Sequence variants of a minibinder against Deinococcus phosphoglycerate mutase

The target was the 2,3-bisphosphoglycerate-dependent phosphoglycerate mutase of Deinococcus.

Target sequence: MELLLIRHAQSLNNHLTGDPEYAARRQADPPLTELGRQQALRLASWAADDPFCQRITHLHTSLTTRAVQTAAPLARALGLSVHGLTEAYECGGLNSGPDGGFAPVMGRDHVSLQIDCPDLLWPDEIRGQAWEGGGEPWDPTGFAGRAANVSRHLRRVADEADVVALITHHDFAQYLIAELLGLPALHGEGLTFRLNNTATAHIELIPDPSGSDRRVLHWVNRTAHLTPDLLTL

Starting binder sequence: MAKDFKADIELEIKNGDTVVTVKHKSGDATAMLSPGSKVTVKEEDDSVLVEIELPSGSKLFLNIKENDKGEDEIDVSFKQ

Co-folded model of the target and the binder:
């Protein structure tokens, strides 16, 4: 199995980084900025012509607005449905921020998200319900456990020769990359994989006859679809 | 002829953190390392080994080599 991890395009909250009014202006479920929408279109256009991306058989996304909006143009370009994955959300889940005491916030429902991504398929485990927004404590052990669940799910639904794409988030991707590579969580240990908005990371799991997969990191933070003026973190 | 494998390692200091970029023909891999980390590079005929020692003393090993398809791969391992 080969996995292409994609960080969502620039959201409103990413754009607010460094703003002294960040706490008051951030949103619990921010949409893409106009620049973020352009990044998502560049990713989709590049993927349509890329021999590796043309091999993608499964496209998954977290259920956040910013991830779904990133997935939509990519799905159209590749002619794929988009599988919603309830556990692929950012560390901490959707919350009201400091002005609301970090209270959990509900995600959008399937009908609402289909306005942004018509090809979105809803997860079976929450059929007929909105996604609850993922509310969770800030706990690295919990984040690693959720990453293991996502890894197990992707391995269960994909065949050995499949290329699986997942649109996810900067901090959660740290735990997922470590899980896929058989590493402990390194994010709290002084190593952070760099992931710009719409950057990709490619990991391959190669079966070994001895029973253990060989785990290959092909790249992290590929942004070949972006010009320098579109690079954001 | 195929023994001319080359990978470049770039280090940049940004806001007190070290940004490490492993550059090779198939793409780049970039990570941020906190202060006190050590990076060692050993070049072989057909591979490059990058050792990153974290402040805890744990070690991450990146073995960059060309696969049978002519693509570069990074094999990653960890030792506490």
């Amino acid at each position: 199995m080969e996995l292409l991890l994609i960080r969502h395009a620039q959201s409103l909250n990413n754009h607010l980084t460094g703003d002294p009014e960040y706490a008051a202006r951030r949103q619990a479920d921010p949409p893409l900025t106009e620049l973020g929408r352009q990044q998502a279109l560049r990713l989709a256009s590049w993927a349509a012509d890329d021999p590796f991306c043309q091999r993608i058989t499964h496209l998954h996304t977290s259920l956040t607005t910013r991830a779904v909006q990133t997935a939509a143009p990519l799905a159209r370009a590749l002619g794929l449905s988009v599988h919603g994955l309830t556990e692929a959300y950012e560390c901490g889940g959707l919350n009201s921020g400091p002005d609301g005491g970090f209270a959990p916030v509900m995600g959008r429902d399937h009908v609402s998200l289909q306005i942004d991504c018509p090809d979105l398929l809803w997860p079976d485990e929450i059929r007929g319900q909105a996604w609850e927004g993922g509310g969770e404590p800030w706990d690295p052990t919990g984040f690693a456990g959720r990453a293991a669940n996502v890894s197990r799910h992707l391995r269960r639904v994909a065949d050995e020769a499949d290329v699986v794409a997942l649109i996810t988030h900067h901090d959660f991707a740290q735990y997922l990359i470590a899980e896929l590579l058989g590493l402990p969580a390194l994010h709290g240990e002084g190593l952070t994989f760099r992931l710009n908005n719409t950057a990709t990371a490619h990991i391959e799991l190669i079966p070994d006859p001895s029973g253990s997969d060989r785990r290959v990191l092909h790249w992290v933070n590929r942004t070949a679809h972006l010009t320098p003026d579109l690079l954001t973190l | 002829m195929a023994k001319d494998f080359k990978a470049d390692i770039e280090l940049e200091i940004k806001n007190g953190d070290t940004v490490v970029t492993v550059k090779h023909k198939s793409g780049d891999a970039t990570a941020m390392l906190s202060p006190g980390s050590k990076v060692t590079v050993k070049e072989e005929d057909d591979s490059v080994l990058v050792e990153i020692e974290l402040p805890s003393g744990s070690k991450l090993f990146l073995n960059i080599k060309e696969n049978d398809k002519g693509e570069d791969e990074i094999d990653v391992s960890f030792k506490q």

All structures and binding outcomes described here were computational predictions, and none was measured.

1. The first round put threonine in place of the binder's Glu73 and tyrosine in place of its Ile74. Glu73 had formed a salt bridge with target Arg214 and touched Val216, while Ile74 had met target Leu217 through both backbone and side chain. Under these mutations, the predicted interface became weaker, so the starting design remained the parent sequence, on which further mutations were made. The variant could not be placed reliably on the target, and neither mutation could be singled out.

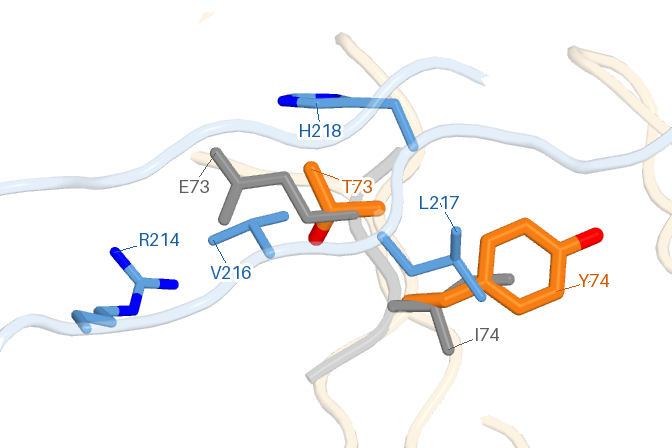
Threonine in place of Glu73 and tyrosine in place of Ile74, with old side chains gray, new ones orange and target Arg214, Val216, Leu217 and His218 blue. In every panel, a dashed line is a polar contact in that particular model; the description keeps to bonds found in a majority of the models.

2. Threonine was put in place of Ser56, which had grazed target Glu189, and leucine in place of Phe78, which had rested against target Leu183, Pro184 and Leu186. Relative to the parent sequence, predicted binding was weaker. No dependable model of the complex emerged, although the smaller leucine may have covered this hydrophobic loop less fully.

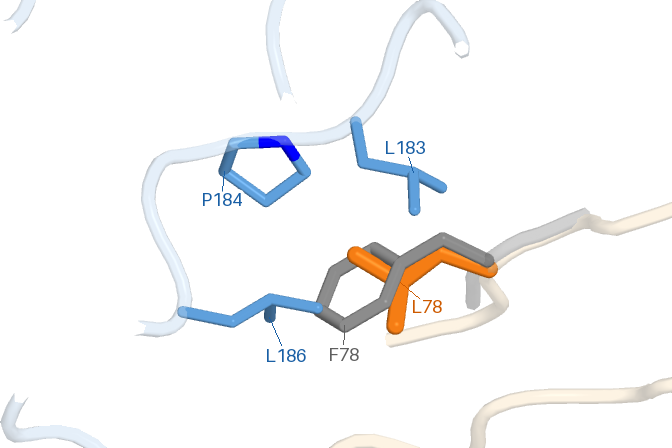
Leucine in place of Phe78, beside target Leu183, Pro184 and Leu186.

3. This round combined glutamate in place of Met32, whose backbone had paired with target Thr192, and valine in place of Ile74, the partner of target Leu217. The computed outcome was a less stable complex. Its geometry was uncertain, but valine, one carbon smaller, might have reached Leu217 less well.

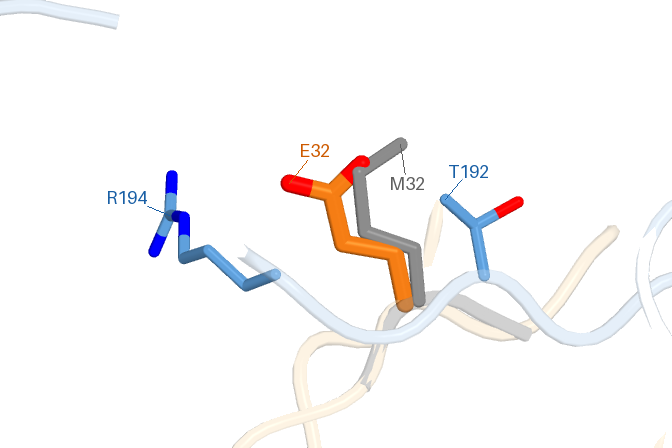
Glutamate in place of Met32, beside target Thr192 and Arg194.

4. Tyrosine was introduced in place of Thr30 and tryptophan in place of Ile74. The original residues had made backbone hydrogen bonds and packing contacts with target Arg194 and Leu217, respectively. With these mutations, the modelled interface weakened. No trustworthy arrangement was found, possibly because large rings crowded the paired strands.

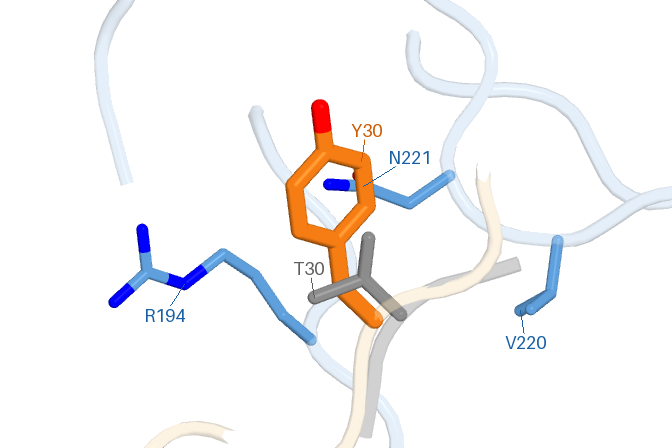
Tyrosine in place of Thr30, near target Arg194, Val220 and Asn221.

5. Glutamine was put in place of His24, which had brushed target His218, and tryptophan in place of Glu73, which had bridged to target Arg214 near the like-charged Glu204. Against the parent sequence, predicted binding was about equivalent, and the mutations were not kept. Trp73 lay against target Ile206, Val216 and His218, but the salt bridge disappeared, as did the backbone bond from binder Asp28 to target Val220. The added packing may have offset these losses.

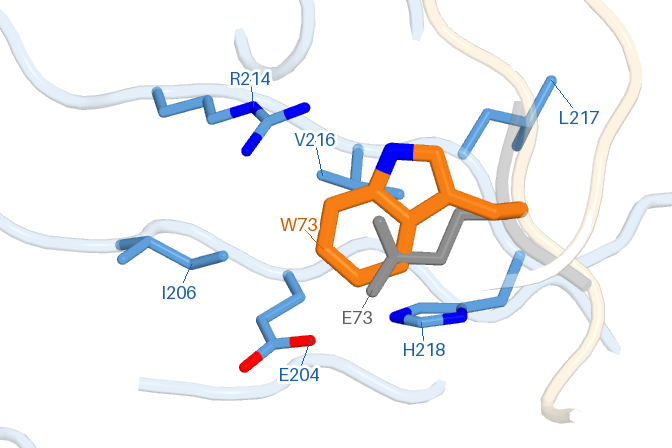
Tryptophan in place of Glu73, among target Glu204, Ile206, Arg214, Val216 and His218.

6. Aspartate in place of Glu73 was paired with glutamate in place of Asp75, exchanging two acids that had both bridged to target Arg214. The computed stability of the complex was essentially unchanged, and the parent sequence was retained. Both salt bridges and the contact with target Val216 persisted, suggesting that the flexible arginine accommodated either side-chain length.

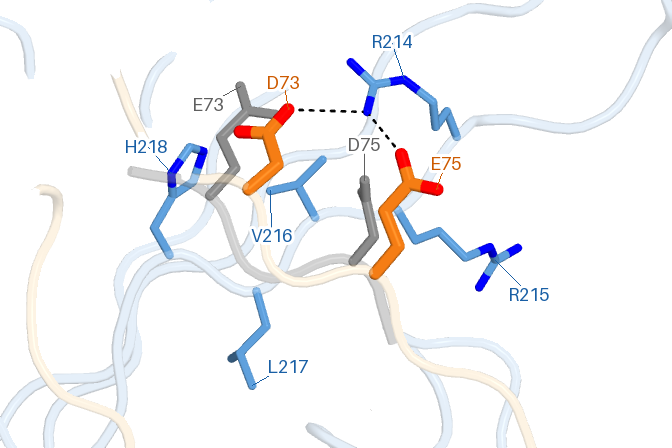
Aspartate in place of Glu73 and glutamate in place of Asp75, along target Arg214 to His218.

7. Phenylalanine was put in place of Leu54, which had touched target Glu189 and Leu191, and glutamine in place of Glu73, the acid near target Glu204 and Arg214. Under these mutations, the predicted interface became stronger, and both were carried forward. Phe54 kept the same partners, while Gln73 retained target Val216 without the salt bridge. Binder Phe78 gained contact with target Glu189, and binder Val76 lost target Leu217. Fuller packing by the ring, relief of charge repulsion, or both could have accounted for the gain.

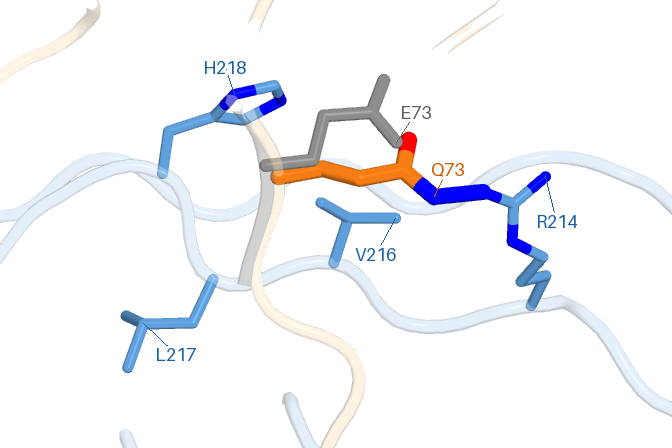
Glutamine in place of Glu73, beside target Arg214, Val216, Leu217 and His218.

8. This round put arginine in place of His24, alanine in place of Leu33 and histidine in place of Lys69. In the parent sequence, His24 had bonded to the backbone of target His218, Leu33 had touched target Leu191, and Lys69 had lacked a consistent partner. By comparison, the variant was predicted to bind more weakly. Its position was unresolved, though alanine may have left Leu191 poorly covered.

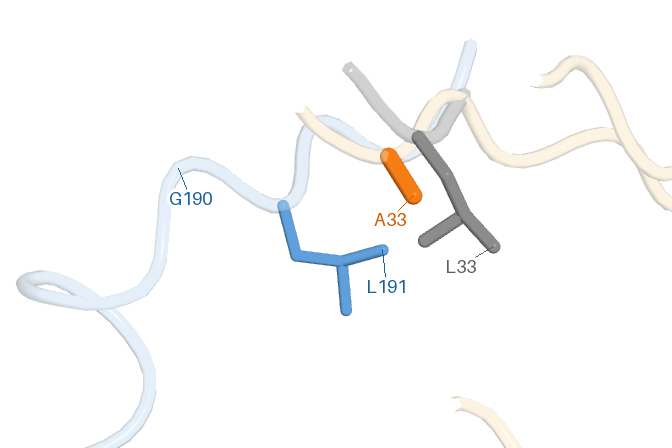
Alanine in place of Leu33, beside target Gly190 and Leu191.

9. Isoleucine was put in place of Phe54, which had lain against target Glu189 and Leu191, and leucine in place of Ile74, which had adjoined target Leu217. The predicted outcome was a greatly destabilized complex. No reliable contacts could be read, but since both sites stayed hydrophobic, side-chain shape probably mattered at one or both.

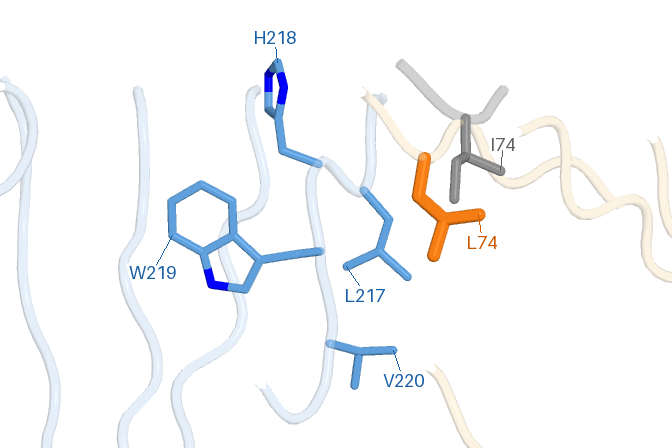
Leucine in place of Ile74, near target Leu217, His218, Trp219 and Val220.

10. Isoleucine in place of Pro55 and tyrosine in place of Ser58 altered two residues that had only skimmed target Glu189. With this pair, the computed interface became weaker. The binder had no well-defined placement, and the slight original contacts did not explain the result.

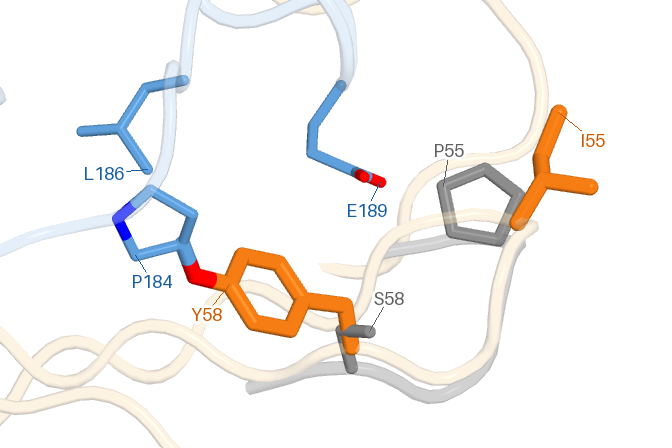
Tyrosine in place of Ser58 and isoleucine in place of Pro55, near target Pro184, Leu186 and Glu189.

11. Glutamate in place of Met32, the backbone partner of target Thr192, was combined with phenylalanine in place of Asp75, which had bridged to target Arg214. Compared with the parent sequence, predicted binding was stronger, and both mutations were adopted. Glu32 kept the backbone bond and added a salt bridge to target Arg194, while Phe75 traded the old bridge for packing against target Val216. Either could have helped, and the contrast with round 3 suggested that valine at binder position 74 had been the liability there.

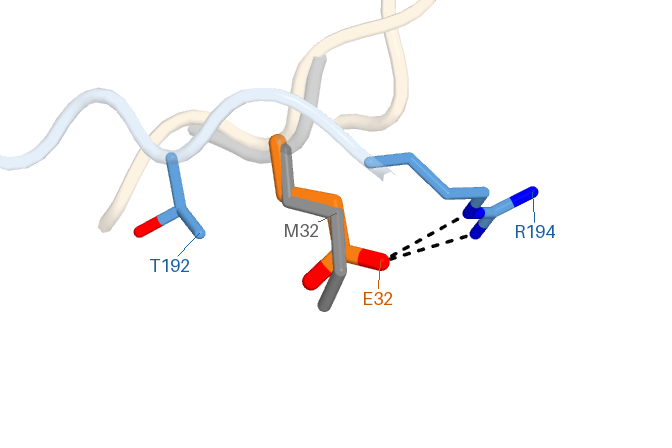
Glutamate in place of Met32, with target Thr192 and Arg194.

12. Aspartate was put in place of Ser26, whose backbone had bonded to target Arg222, and tyrosine in place of Phe75, which had covered target Val216. The modelled effect was to destabilize the complex. Asp26 lost the bond and only grazed target Trp219 and Arg222, whereas Tyr75 still met Val216. Binder Phe54 and Gln73 gained contacts with target Leu186 and His218, respectively, but the lost bond or the added hydroxyl apparently outweighed them.

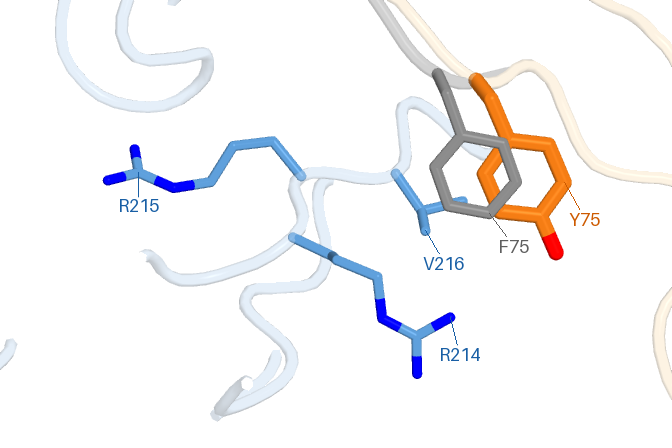
Tyrosine in place of Phe75, beside target Arg214, Arg215 and Val216.

13. This round put lysine in place of Glu32, valine in place of Leu33 and glutamate in place of Phe75, whose side chains had engaged target Arg194, Leu191 and Val216, respectively. Under these mutations, the predicted interface became far weaker. No credible complex was obtained. Lysine would be expected to repel Arg194 and glutamate to cover Val216 poorly, but the effects could not be separated.

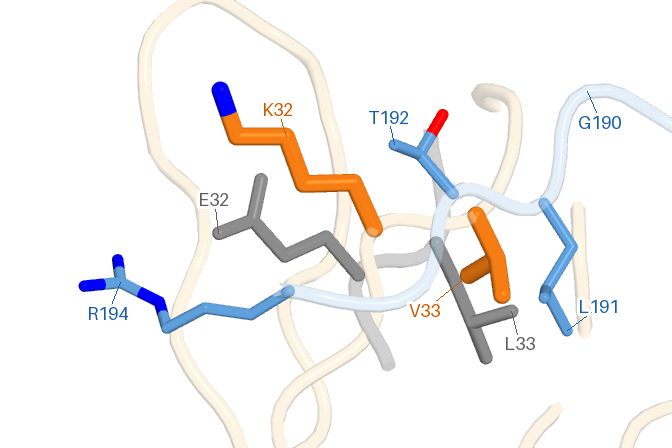
Lysine in place of Glu32 and valine in place of Leu33, near target Gly190, Leu191, Thr192 and Arg194.

14. Alanine was put in place of Ser26, which had bonded to target Arg222, and threonine in place of Ile74, which had paired with and leaned on target Leu217. Relative to the parent sequence, computed binding was weaker. All these contacts survived and so offered no explanation, though threonine's polar hydroxyl may have suited the leucine poorly.

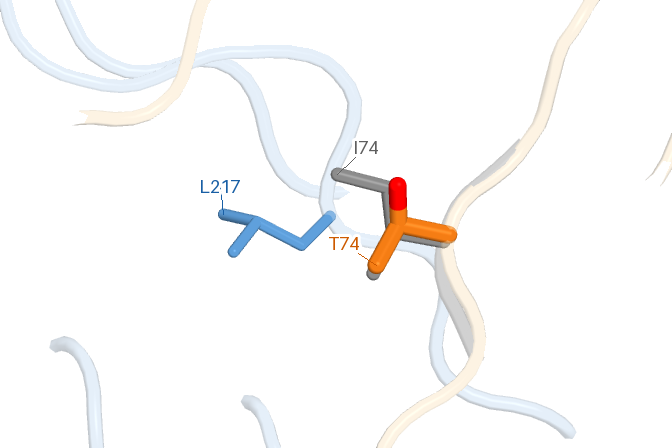
Threonine in place of Ile74, beside target Leu217.

15. Serine in place of Thr30 accompanied valine in place of Leu33 and leucine in place of Phe54. Thr30 had made backbone bonds with target Arg194 and Val220, and the other two had both touched target Leu191. The predicted outcome was a much less stable complex. Its structure was uncertain, but shrinking three side chains together plausibly removed too much packing.

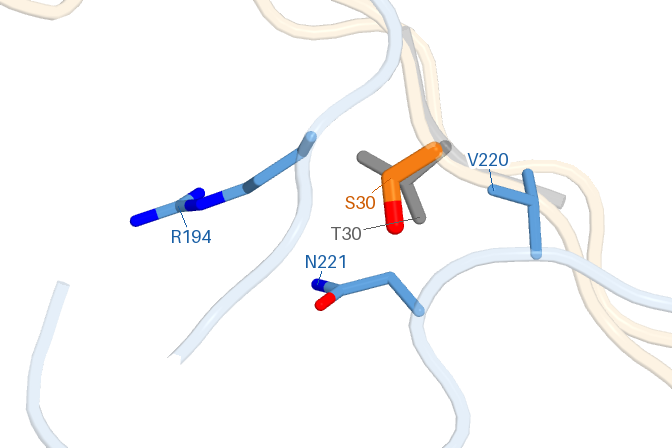
Serine in place of Thr30, near target Arg194, Val220 and Asn221.

16. Leucine was put in place of Thr30, which had rested on target Arg194, and tryptophan in place of Ile74, which had rested on target Leu217. With these mutations, the modelled interface became far weaker. As in round 4, the binder could not be positioned with confidence. Both rounds exchanged β-branched residues, which favor strands, for bulkier ones, perhaps disturbing backbone pairing.

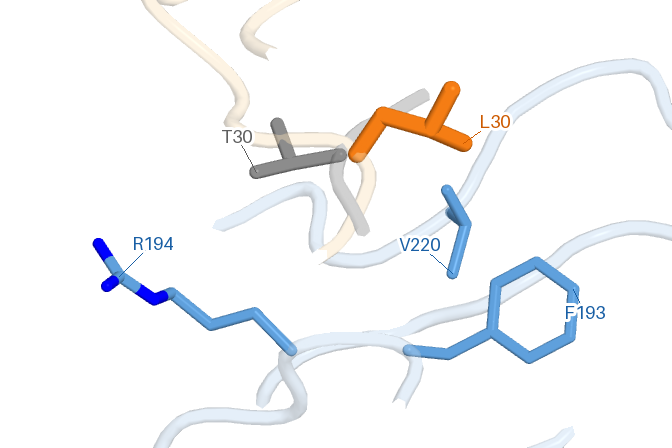
Leucine in place of Thr30, near target Phe193, Arg194 and Val220.

17. This round put valine in place of Leu33, valine in place of Asp72 and arginine in place of Gln80. Leu33 had touched target Leu191, Asp72 had brushed target His218, and Gln80 had made no lasting contact. Against the parent sequence, predicted binding was far stronger, and all three were carried forward. Val33 retained Leu191, the Val72 backbone bonded to His218, and Arg80 formed a salt bridge with target Glu189. These additions probably outweighed the loss of binder His24's bond to His218 and binder Val76's contact with target Leu181, although no mutation was tested alone.

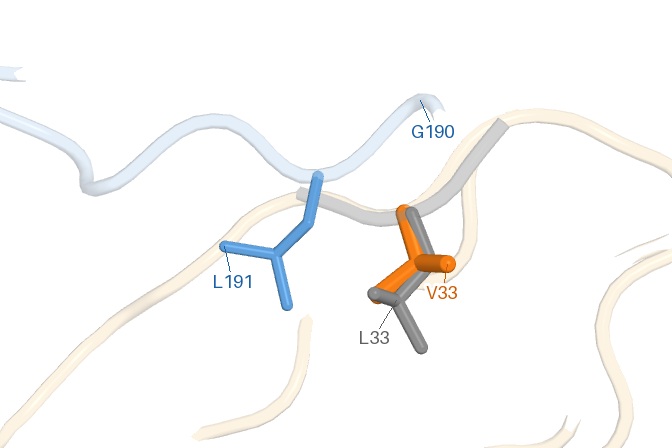
Valine in place of Leu33, beside target Gly190 and Leu191.

18. Histidine was put in place of Glu32, glutamine in place of Phe54 and phenylalanine in place of Leu60. Glu32 had bridged to target Arg194, Phe54 had covered target Glu189 and Leu191, and Leu60 had met target Leu183 and Leu186. The computed outcome was a greatly destabilized complex. His32 touched and hydrogen-bonded to Arg194, Gln54 bonded to the Glu189 backbone, and Phe60 shifted to Leu191. Binder Ala29 and Ala31 lost packing, although Val76 regained target Leu181. The new hydrogen bonds seemingly could not replace a charge pair and hydrophobic coverage.

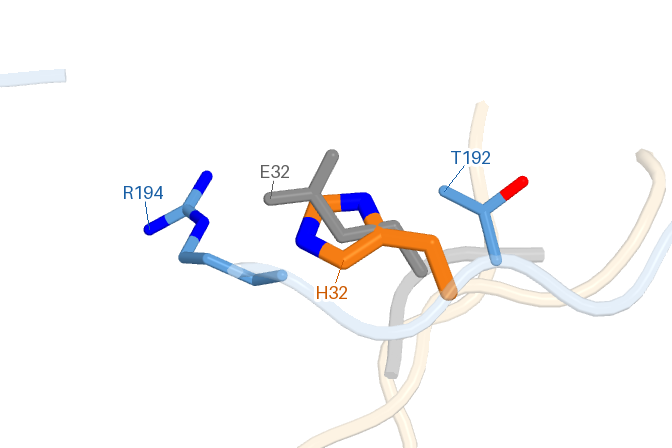
Histidine in place of Glu32, beside target Thr192 and Arg194.

The best design was that of round 17, predicted to bind far more strongly than the start. It carried Glu32, Val33, Phe54, Val72, Gln73, Phe75 and Arg80.

Final binder sequence: MAKDFKADIELEIKNGDTVVTVKHKSGDATAEVSPGSKVTVKEEDDSVLVEIEFPSGSKLFLNIKENDKGEVQIFVSFKR

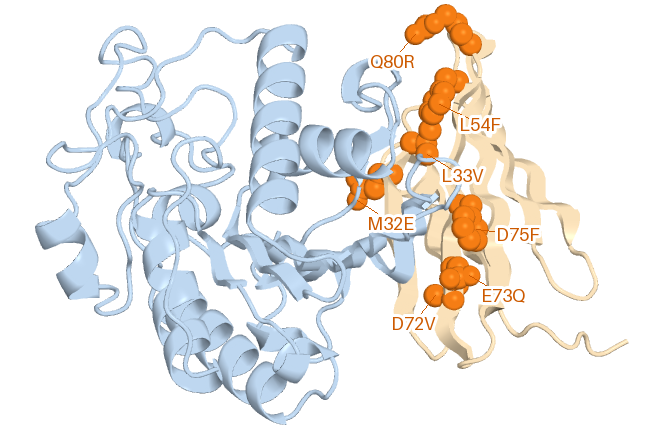
The final complex, with the target pale blue, the binder pale orange and side chains that differ from the start as orange spheres.

Overall, the predictions favored a binder anchored by backbone pairing: binder positions 28, 30, 32 and 34 bonded to target Val220, Arg194, Thr192 and Gly190, and position 74 to target Leu217. Around these bonds they favored hydrophobic side chains, with binder Ala31, Val33 and Phe54 on target Leu191, binder Leu60, Val76 and Phe78 along the target loop from Leu183 to Leu186, and binder Phe75 on target Val216. The preferred designs also had an acid at binder position 32 facing target Arg194, a base at 80 facing target Glu189, and neutral glutamine at 73.

Because mutations always came in groups, these individual preferences remained inferences. Every variant that replaced binder Thr30 or Ile74 nevertheless fared worse, even with a similar residue. The predictions therefore favored keeping both, and avoiding a positive charge at position 32 or smaller or polar replacements for the aromatic rings at 54 and 78.